# Nanobody design against a Chitinimonas acyl-CoA thioester hydrolase

Target sequence, possibly one domain of the enzyme: MTAAPPLTVDVFAMRWGDMDALGHLNNTLYYRFCEEARVNWLARHGWGVALSGGSGPILAASSCQFRQPLVYPCAVRVETFVKQIGNRSFTLAHRLSRDDAPEQTAAEAEAVIVWCDYTSGSALPLPDTLRAQLSGAPA

Starting nanobody, numbered sequentially along the chain: EVQLVESGGGLVQAGGSLRLSCAASGSISSFEYMGWYRQAPGKQRVVVASISSGGYIYYSNSVKGRFTISRDNAKNTVYLQMNSLKPEDTAVYYCWLFSSSEDLYWGQGTQVTVSS

Structure prediction before any mutation:
Amino acid sequence: MTAAPPLTVDVFAMRWGDMDALGHLNNTLYYRFCEEARVNWLARHGWGVALSGGSGPILAASSCQFRQPLVYPCAVRVETFVKQIGNRSFTLAHRLSRDDAPEQTAAEAEAVIVWCDYTSGSALPLPDTLRAQLSGAPA
Amino acid sequence: EVQLVESGGGLVQAGGSLRLSCAASGSISSFEYMGWYRQAPGKQRVVVASISSGGYIYYSNSVKGRFTISRDNAKNTVYLQMNSLKPEDTAVYYCWLFSSSEDLYWGQGTQVTVSS
Repeated sequence: MTAAPPLTVDVFAMRWGDMDALGHLNNTLYYRFCEEARVNWLARHGWGVALSGGSGPILAASSCQFRQPLVYPCAVRVETFVKQIGNRSFTLAHRLSRDDAPEQTAAEAEAVIVWCDYTSGSALPLPDTLRAQLSGAPA
Repeated sequence: EVQLVESGGGLVQAGGSLRLSCAASGSISSFEYMGWYRQAPGKQRVVVASISSGGYIYYSNSVKGRFTISRDNAKNTVYLQMNSLKPEDTAVYYCWLFSSSEDLYWGQGTQVTVSS
């Protein structure tokens, strides 16, 4: 059975200061790398963050299951997948690994994103273009 | 229609504690998530913590280990216990609720000020 291809793949350089006192990537930075991957994808597809001023994503929830530590030096590979598309929200999954050993999962994460009108605070239907981009269909 | 009412904000010294409460009222059949966002002066509103209807909890990196979110299902109330407060925690704290019908509600906000 072949899994669907990732929505995007990002590679981030780990820095020495990203390690905790035990010599491994600080667990909080797994979330930060996943956040960066989501922000990068949205920006590339024309969904600017605060600069648009009108509407955009907010985070409702995120989780991360840590499998294996990551140790400097390391290029961290983040694969992002669409897990679910709702009417006003969507769920992304992330798989983190070393870029030089992508078959060995280091962490798995999820994020629930709600599309929001930043002025009113109301949840909005996903724009049609965004829904198409998440589904892999042409815009 | 759902209304969210926050309480418990105030002024506290660094290292101190505060407990915020948010009560949800109105005719809502169920919710998926409740939680807290905060907005510091001149900055964007950012997530603090959330709790799902099934009890799953999320904390932002900046508060993990210091803040605890909890819920009283009988009262449709969520709480945020804020310990070891720092000046950078100074913000207006907004309660929010995301319903199973994908409606998003916000409270009016409560000011938390942490002095050094």

All structures and binding effects described here are computed, not measured.

## The CDR3 loop

Q: Could L104Q weaken the interaction with the target?

A: Yes, it likely weakens it greatly. In the parent (the best design so far, here the starting nanobody), Leu104 rests against the target's Ile58, Cys116 and Ala123. With glutamine, no reliable binding arrangement emerges. A polar amide probably suits this nonpolar patch poorly, and leucine stays.

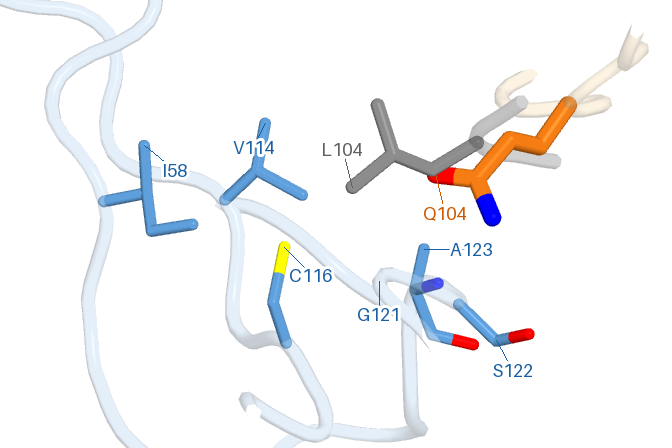
L104Q near the target's Ile58, Cys116 and Ala123, with the old side chain gray, the new one orange and target residues blue. Dashes in these pictures mark polar contacts in a single prediction; the text follows the consensus of the predictions, so the two can differ.

Q: Is binding impaired by D103S?

A: Yes, it is predicted to be impaired. The binder's Asp103 forms a salt bridge with the target's Arg88, which the neutral serine only grazes. A hydrogen bond from binder Asn61 to the backbone of target Thr28 also disappears. Losing the charge pair is the likeliest cause, and aspartate is retained.

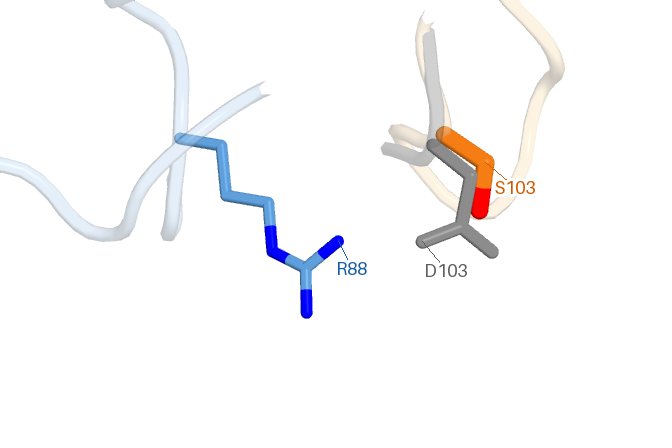
D103S beside the target's Arg88.

## CDR1 and CDR2

Q: Is binding better after E32R, or not?

A: Better, according to the prediction. Glu32 in CDR1 has no lasting contact with the target, while arginine brushes the target's Ser89 and Val112. Binder Glu102 meanwhile loses its hydrogen bond to the Ser89 backbone. These small shifts do not explain the gain well. E32R becomes part of the parent.

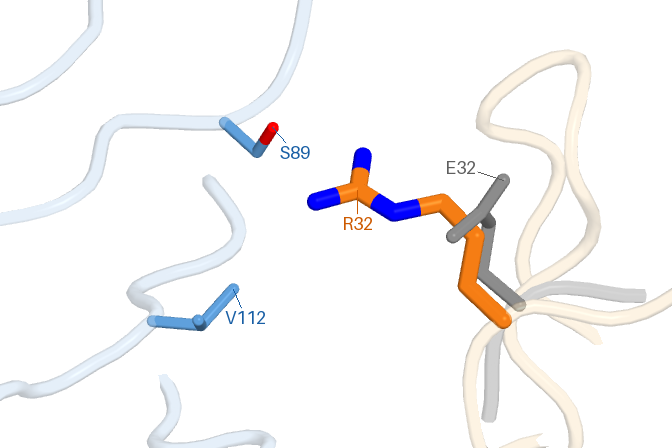
E32R near the target's Ser89 and Val112.

Q: Is binding to the target preserved, improved, or reduced following Y56T?

A: It is predicted to be roughly preserved. Tyr56 in CDR2 lies against the target's Ser63, whereas the smaller threonine makes no persistent contact. That touch therefore seems to contribute little. With no clear gain, the parent keeps tyrosine.

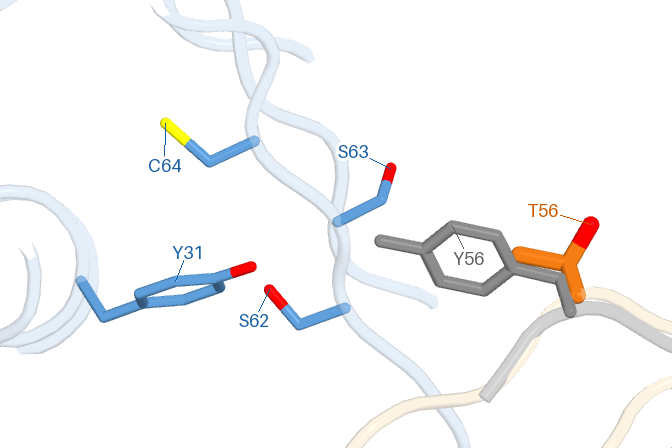
Y56T with the target's Tyr31, Ser62, Ser63 and Cys64.

Q: Could Y58L weaken the interaction?

A: Yes, it is expected to weaken it sharply. The binder's Tyr58, in CDR2, spans the target's helix residue Tyr31 and strand residues Leu59 and Ser62. Leucine touches only Ala61 and Ser62, and the hydrogen bond from binder Asn61 to target Thr28 is lost. The long aromatic side chain appears to bridge helix and strand in a way leucine cannot, so it stays.

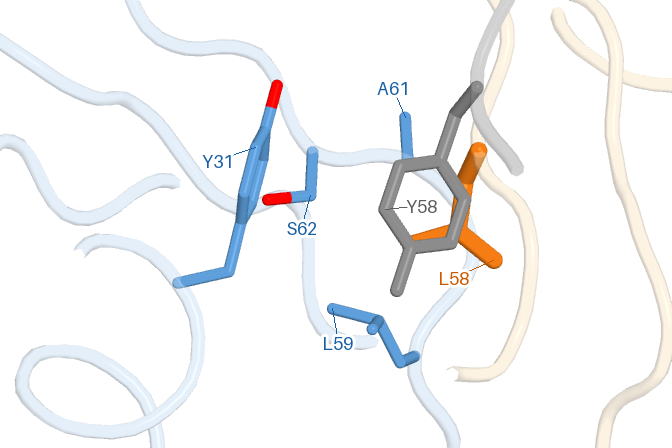
Y58L among the target's Tyr31, Leu59, Ala61 and Ser62.

Q: Is binding impaired by Y58I?

A: Yes, severely in the prediction. Tyrosine's contacts with the target's Tyr31, Leu59 and Ser62 give way to a complex that cannot be modelled with confidence. Two aliphatic replacements now suggest that hydrophobicity alone is insufficient here, and that reach or ring shape matters. Tyr58 remains.

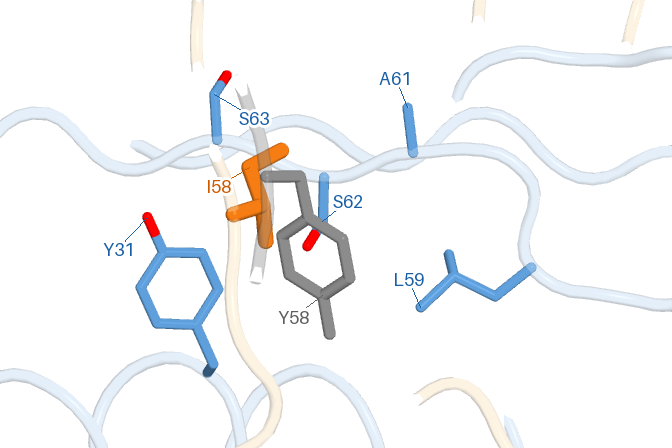
Y58I near the target's Tyr31, Leu59, Ala61, Ser62 and Ser63.

Q: Is binding better after Y33P, or not?

A: No, it is predicted to be far worse. Tyr33 in CDR1 covers the target's Ala60, Ala61 and Val112, small nonpolar residues that leave room for a broad ring. The proline variant has no dependable placement on the target. Proline removes that cover and may also distort the binder's backbone, so it is discarded.

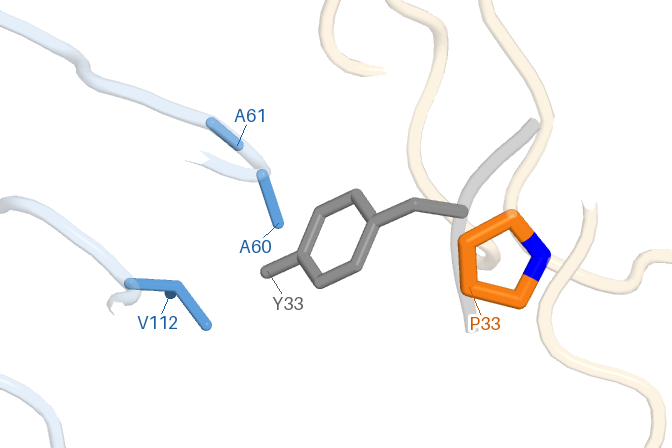
Y33P, laid onto the parent's pose, with the target's Ala60, Ala61 and Val112.

## Around the target's Arg88 and Ser89

Q: Is binding preserved, improved, or reduced following F98W?

A: It is greatly reduced in the prediction. Phe98 in CDR3 sits on the target's Ser89 and Val114, but tryptophan leaves the binding arrangement uncertain. Its larger double ring may fit the space poorly, although no trustworthy contacts are available to confirm this. Phenylalanine is kept.

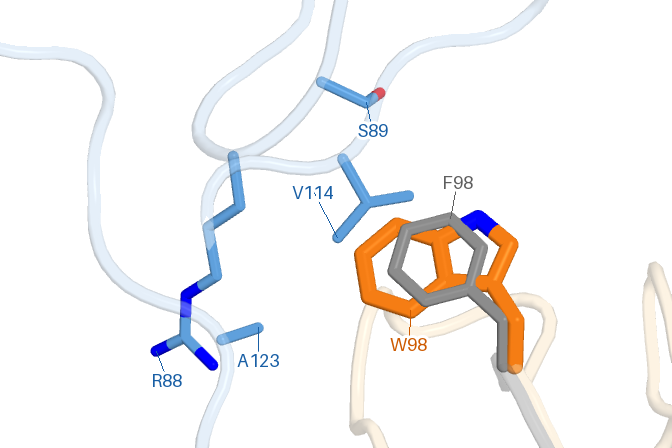
F98W near the target's Arg88, Ser89, Val114 and Ala123.

Q: Could E102T weaken the interaction?

A: Yes, it likely weakens it substantially. Glu102 in CDR3 hydrogen-bonds to the backbone of the target's Asn87 and Arg88 and to Ser89. It also leans on Arg88 and bonds to it through its own backbone. The threonine variant finds no convincing pose. A short, neutral side chain probably cannot replace a carboxylate that reaches several hydrogen-bond donors at once, and glutamate stays.

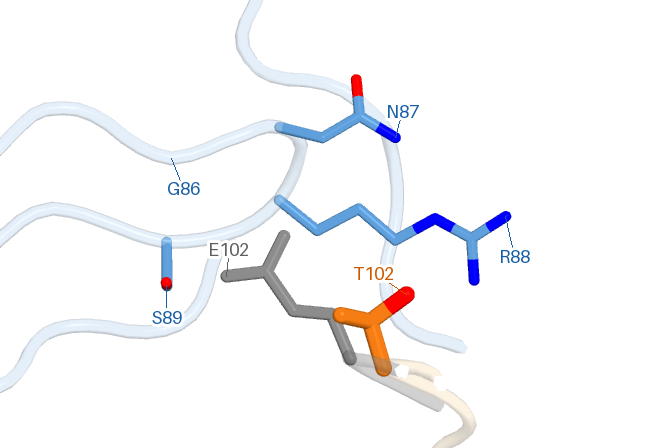
E102T, laid onto the parent's pose, beside the target's Gly86, Asn87, Arg88 and Ser89.

## The CDR2 and CDR1 side of the interface

Q: Is binding impaired by I57P?

A: Not at all; it is predicted to be enhanced. Neither isoleucine nor proline at this CDR2 position holds a contact with the target, and neighboring Tyr56 loses its touch on the target's Ser63. The contacts thus offer no explanation, though proline might steady the backbone next to binder Tyr58. I57P joins E32R in the parent.

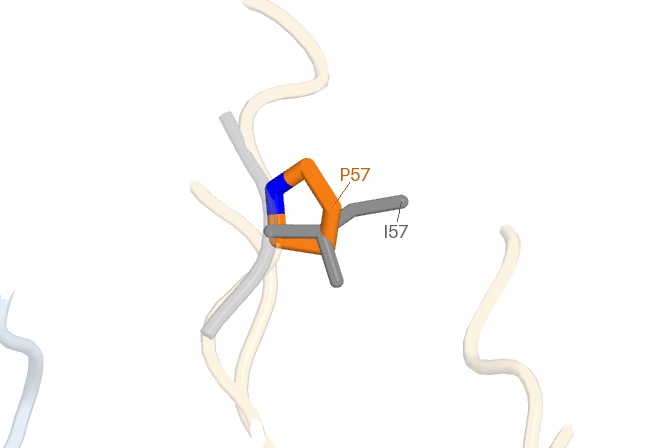
I57P, with no target residue close enough to be drawn.

Q: Is binding better after Y33H, or not?

A: No, the computed binding is worse. Histidine keeps tyrosine's contacts with the target's Ala60 and Ala61 but no longer reaches Val112. A smaller, more polar ring seems to cover this nonpolar surface less well. The parent retains Tyr33.

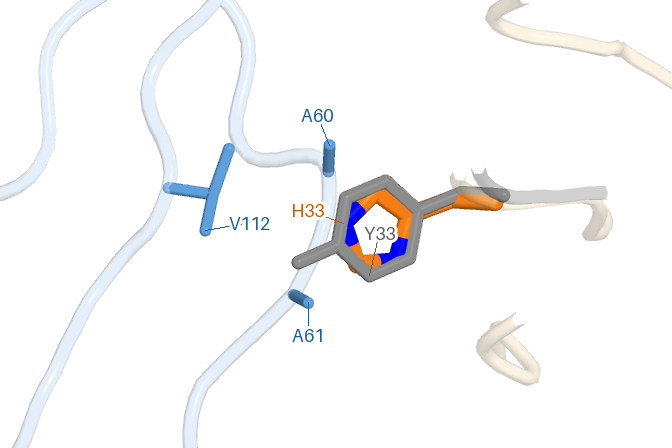
Y33H against the target's Ala60, Ala61 and Val112.

Q: Is binding preserved, improved, or reduced following S50K?

A: It is expected to be drastically reduced. Ser50 in CDR2 hydrogen-bonds to the backbone of the target's Ala60, and with lysine no credible complex is obtained. A long, charged side chain probably has no room where serine approaches the strand so closely. Serine stays.

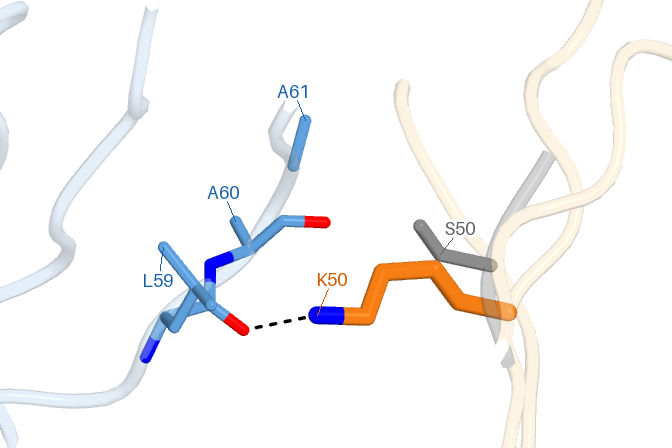
S50K near the target's Leu59, Ala60 and Ala61.

## Packing against the target's strands

Q: Could F98W weaken the interaction now that the parent carries I57P?

A: Yes, it likely weakens it, though less severely than before. Tryptophan keeps phenylalanine's contacts with the target's Ser89 and Val114 and adds Arg88 and Ala123. Touching more residues need not mean fitting better, and the extra bulk may crowd the site. The substitution is again left out.

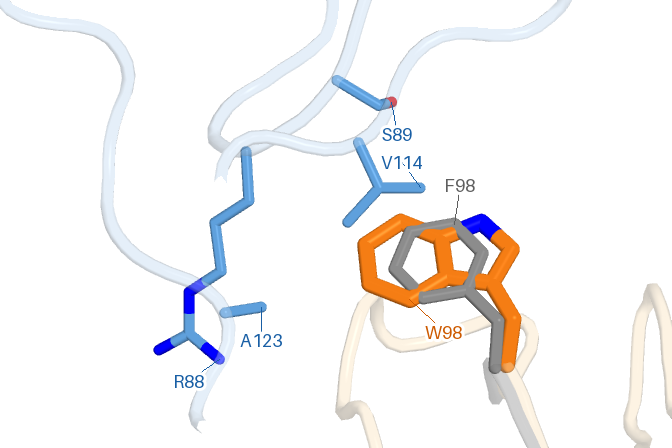
F98W among the target's Arg88, Ser89, Val114 and Ala123.

Q: Is binding impaired by F98L?

A: Yes, heavily in the prediction. Leucine holds on to the target's Val114 but loses Ser89. Binder Tyr33 also loses contact with target Ala60, and binder Glu102 loses its backbone hydrogen bond to target Arg88. With both larger and smaller replacements faring worse, phenylalanine's size and flat shape seem to match the site and may support its neighbors. It remains.

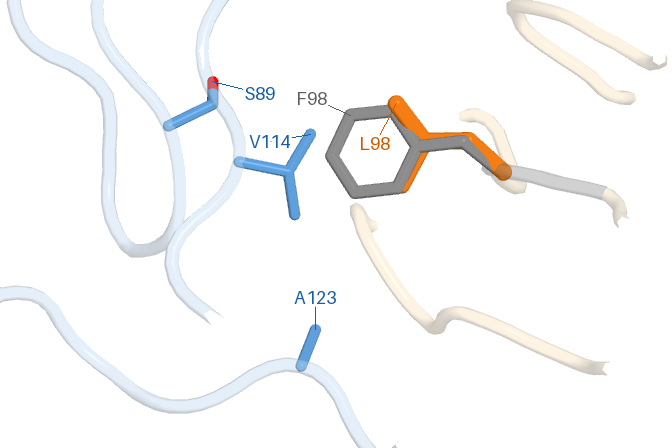
F98L near the target's Ser89, Val114 and Ala123.

Q: Is binding better after Y33V, or not?

A: No, it is predicted to be worse. Of the target's Ala60, Ala61 and Val112, valine touches only Ala61. Binder Glu102 gains contact with target Gly86 and Asn87, while binder Tyr58 loses target Ala61. As with histidine and proline, a smaller side chain apparently cannot cover the patch, so tyrosine stays.

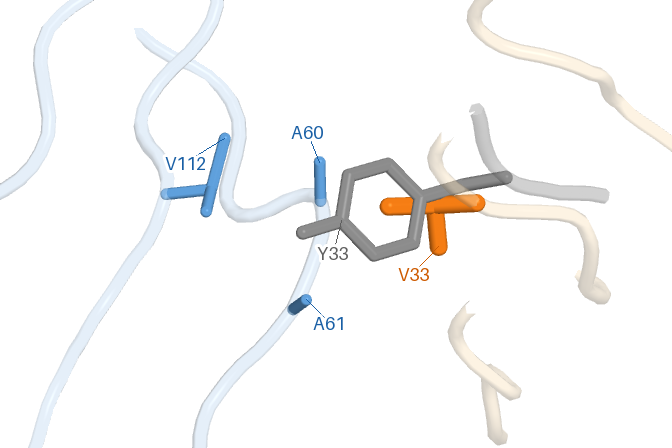
Y33V with the target's Ala60, Ala61 and Val112.

## The resulting nanobody

The best design overall is E32R/I57P, predicted to bind far better than the starting nanobody and with a confidently modelled interface.

Its sequence: EVQLVESGGGLVQAGGSLRLSCAASGSISSFRYMGWYRQAPGKQRVVVASISSGGYPYYSNSVKGRFTISRDNAKNTVYLQMNSLKPEDTAVYYCWLFSSSEDLYWGQGTQVTVSS

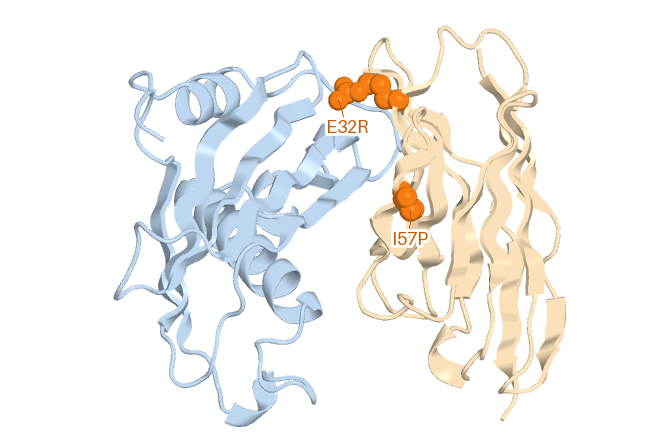
The whole final complex, with the target pale blue, the binder pale orange and the side chains that differ from the start as orange spheres.

## What this target wants from a binder

The predictions favor well-fitted aromatic rings over the target's strands: binder Tyr33 on Ala60, Ala61 and Val112, Tyr58 reaching from Leu59 and Ser62 to the helix residue Tyr31, and Phe98 on Ser89 and Val114. They also favor nonpolar Leu104 against the target's Cys116 and Ala123, and small Ser50 at the backbone of its Ala60.

At the target's Asn87 to Ser89, acidic side chains are preferred, with binder Glu102 supplying hydrogen bonds and Asp103 a salt bridge. The binder's Tyr37, Asn61, Trp96 and Trp106 also contact the target, but their importance is untested.

The modelled gains come from binder Arg32 and Pro57, which have little or no direct contact, while position 56 tolerates threonine. The predictions argue against shrinking the rings at binder positions 33, 58 and 98, enlarging 98, neutralizing 102 or 103, making 104 polar, or placing a long, charged residue at 50.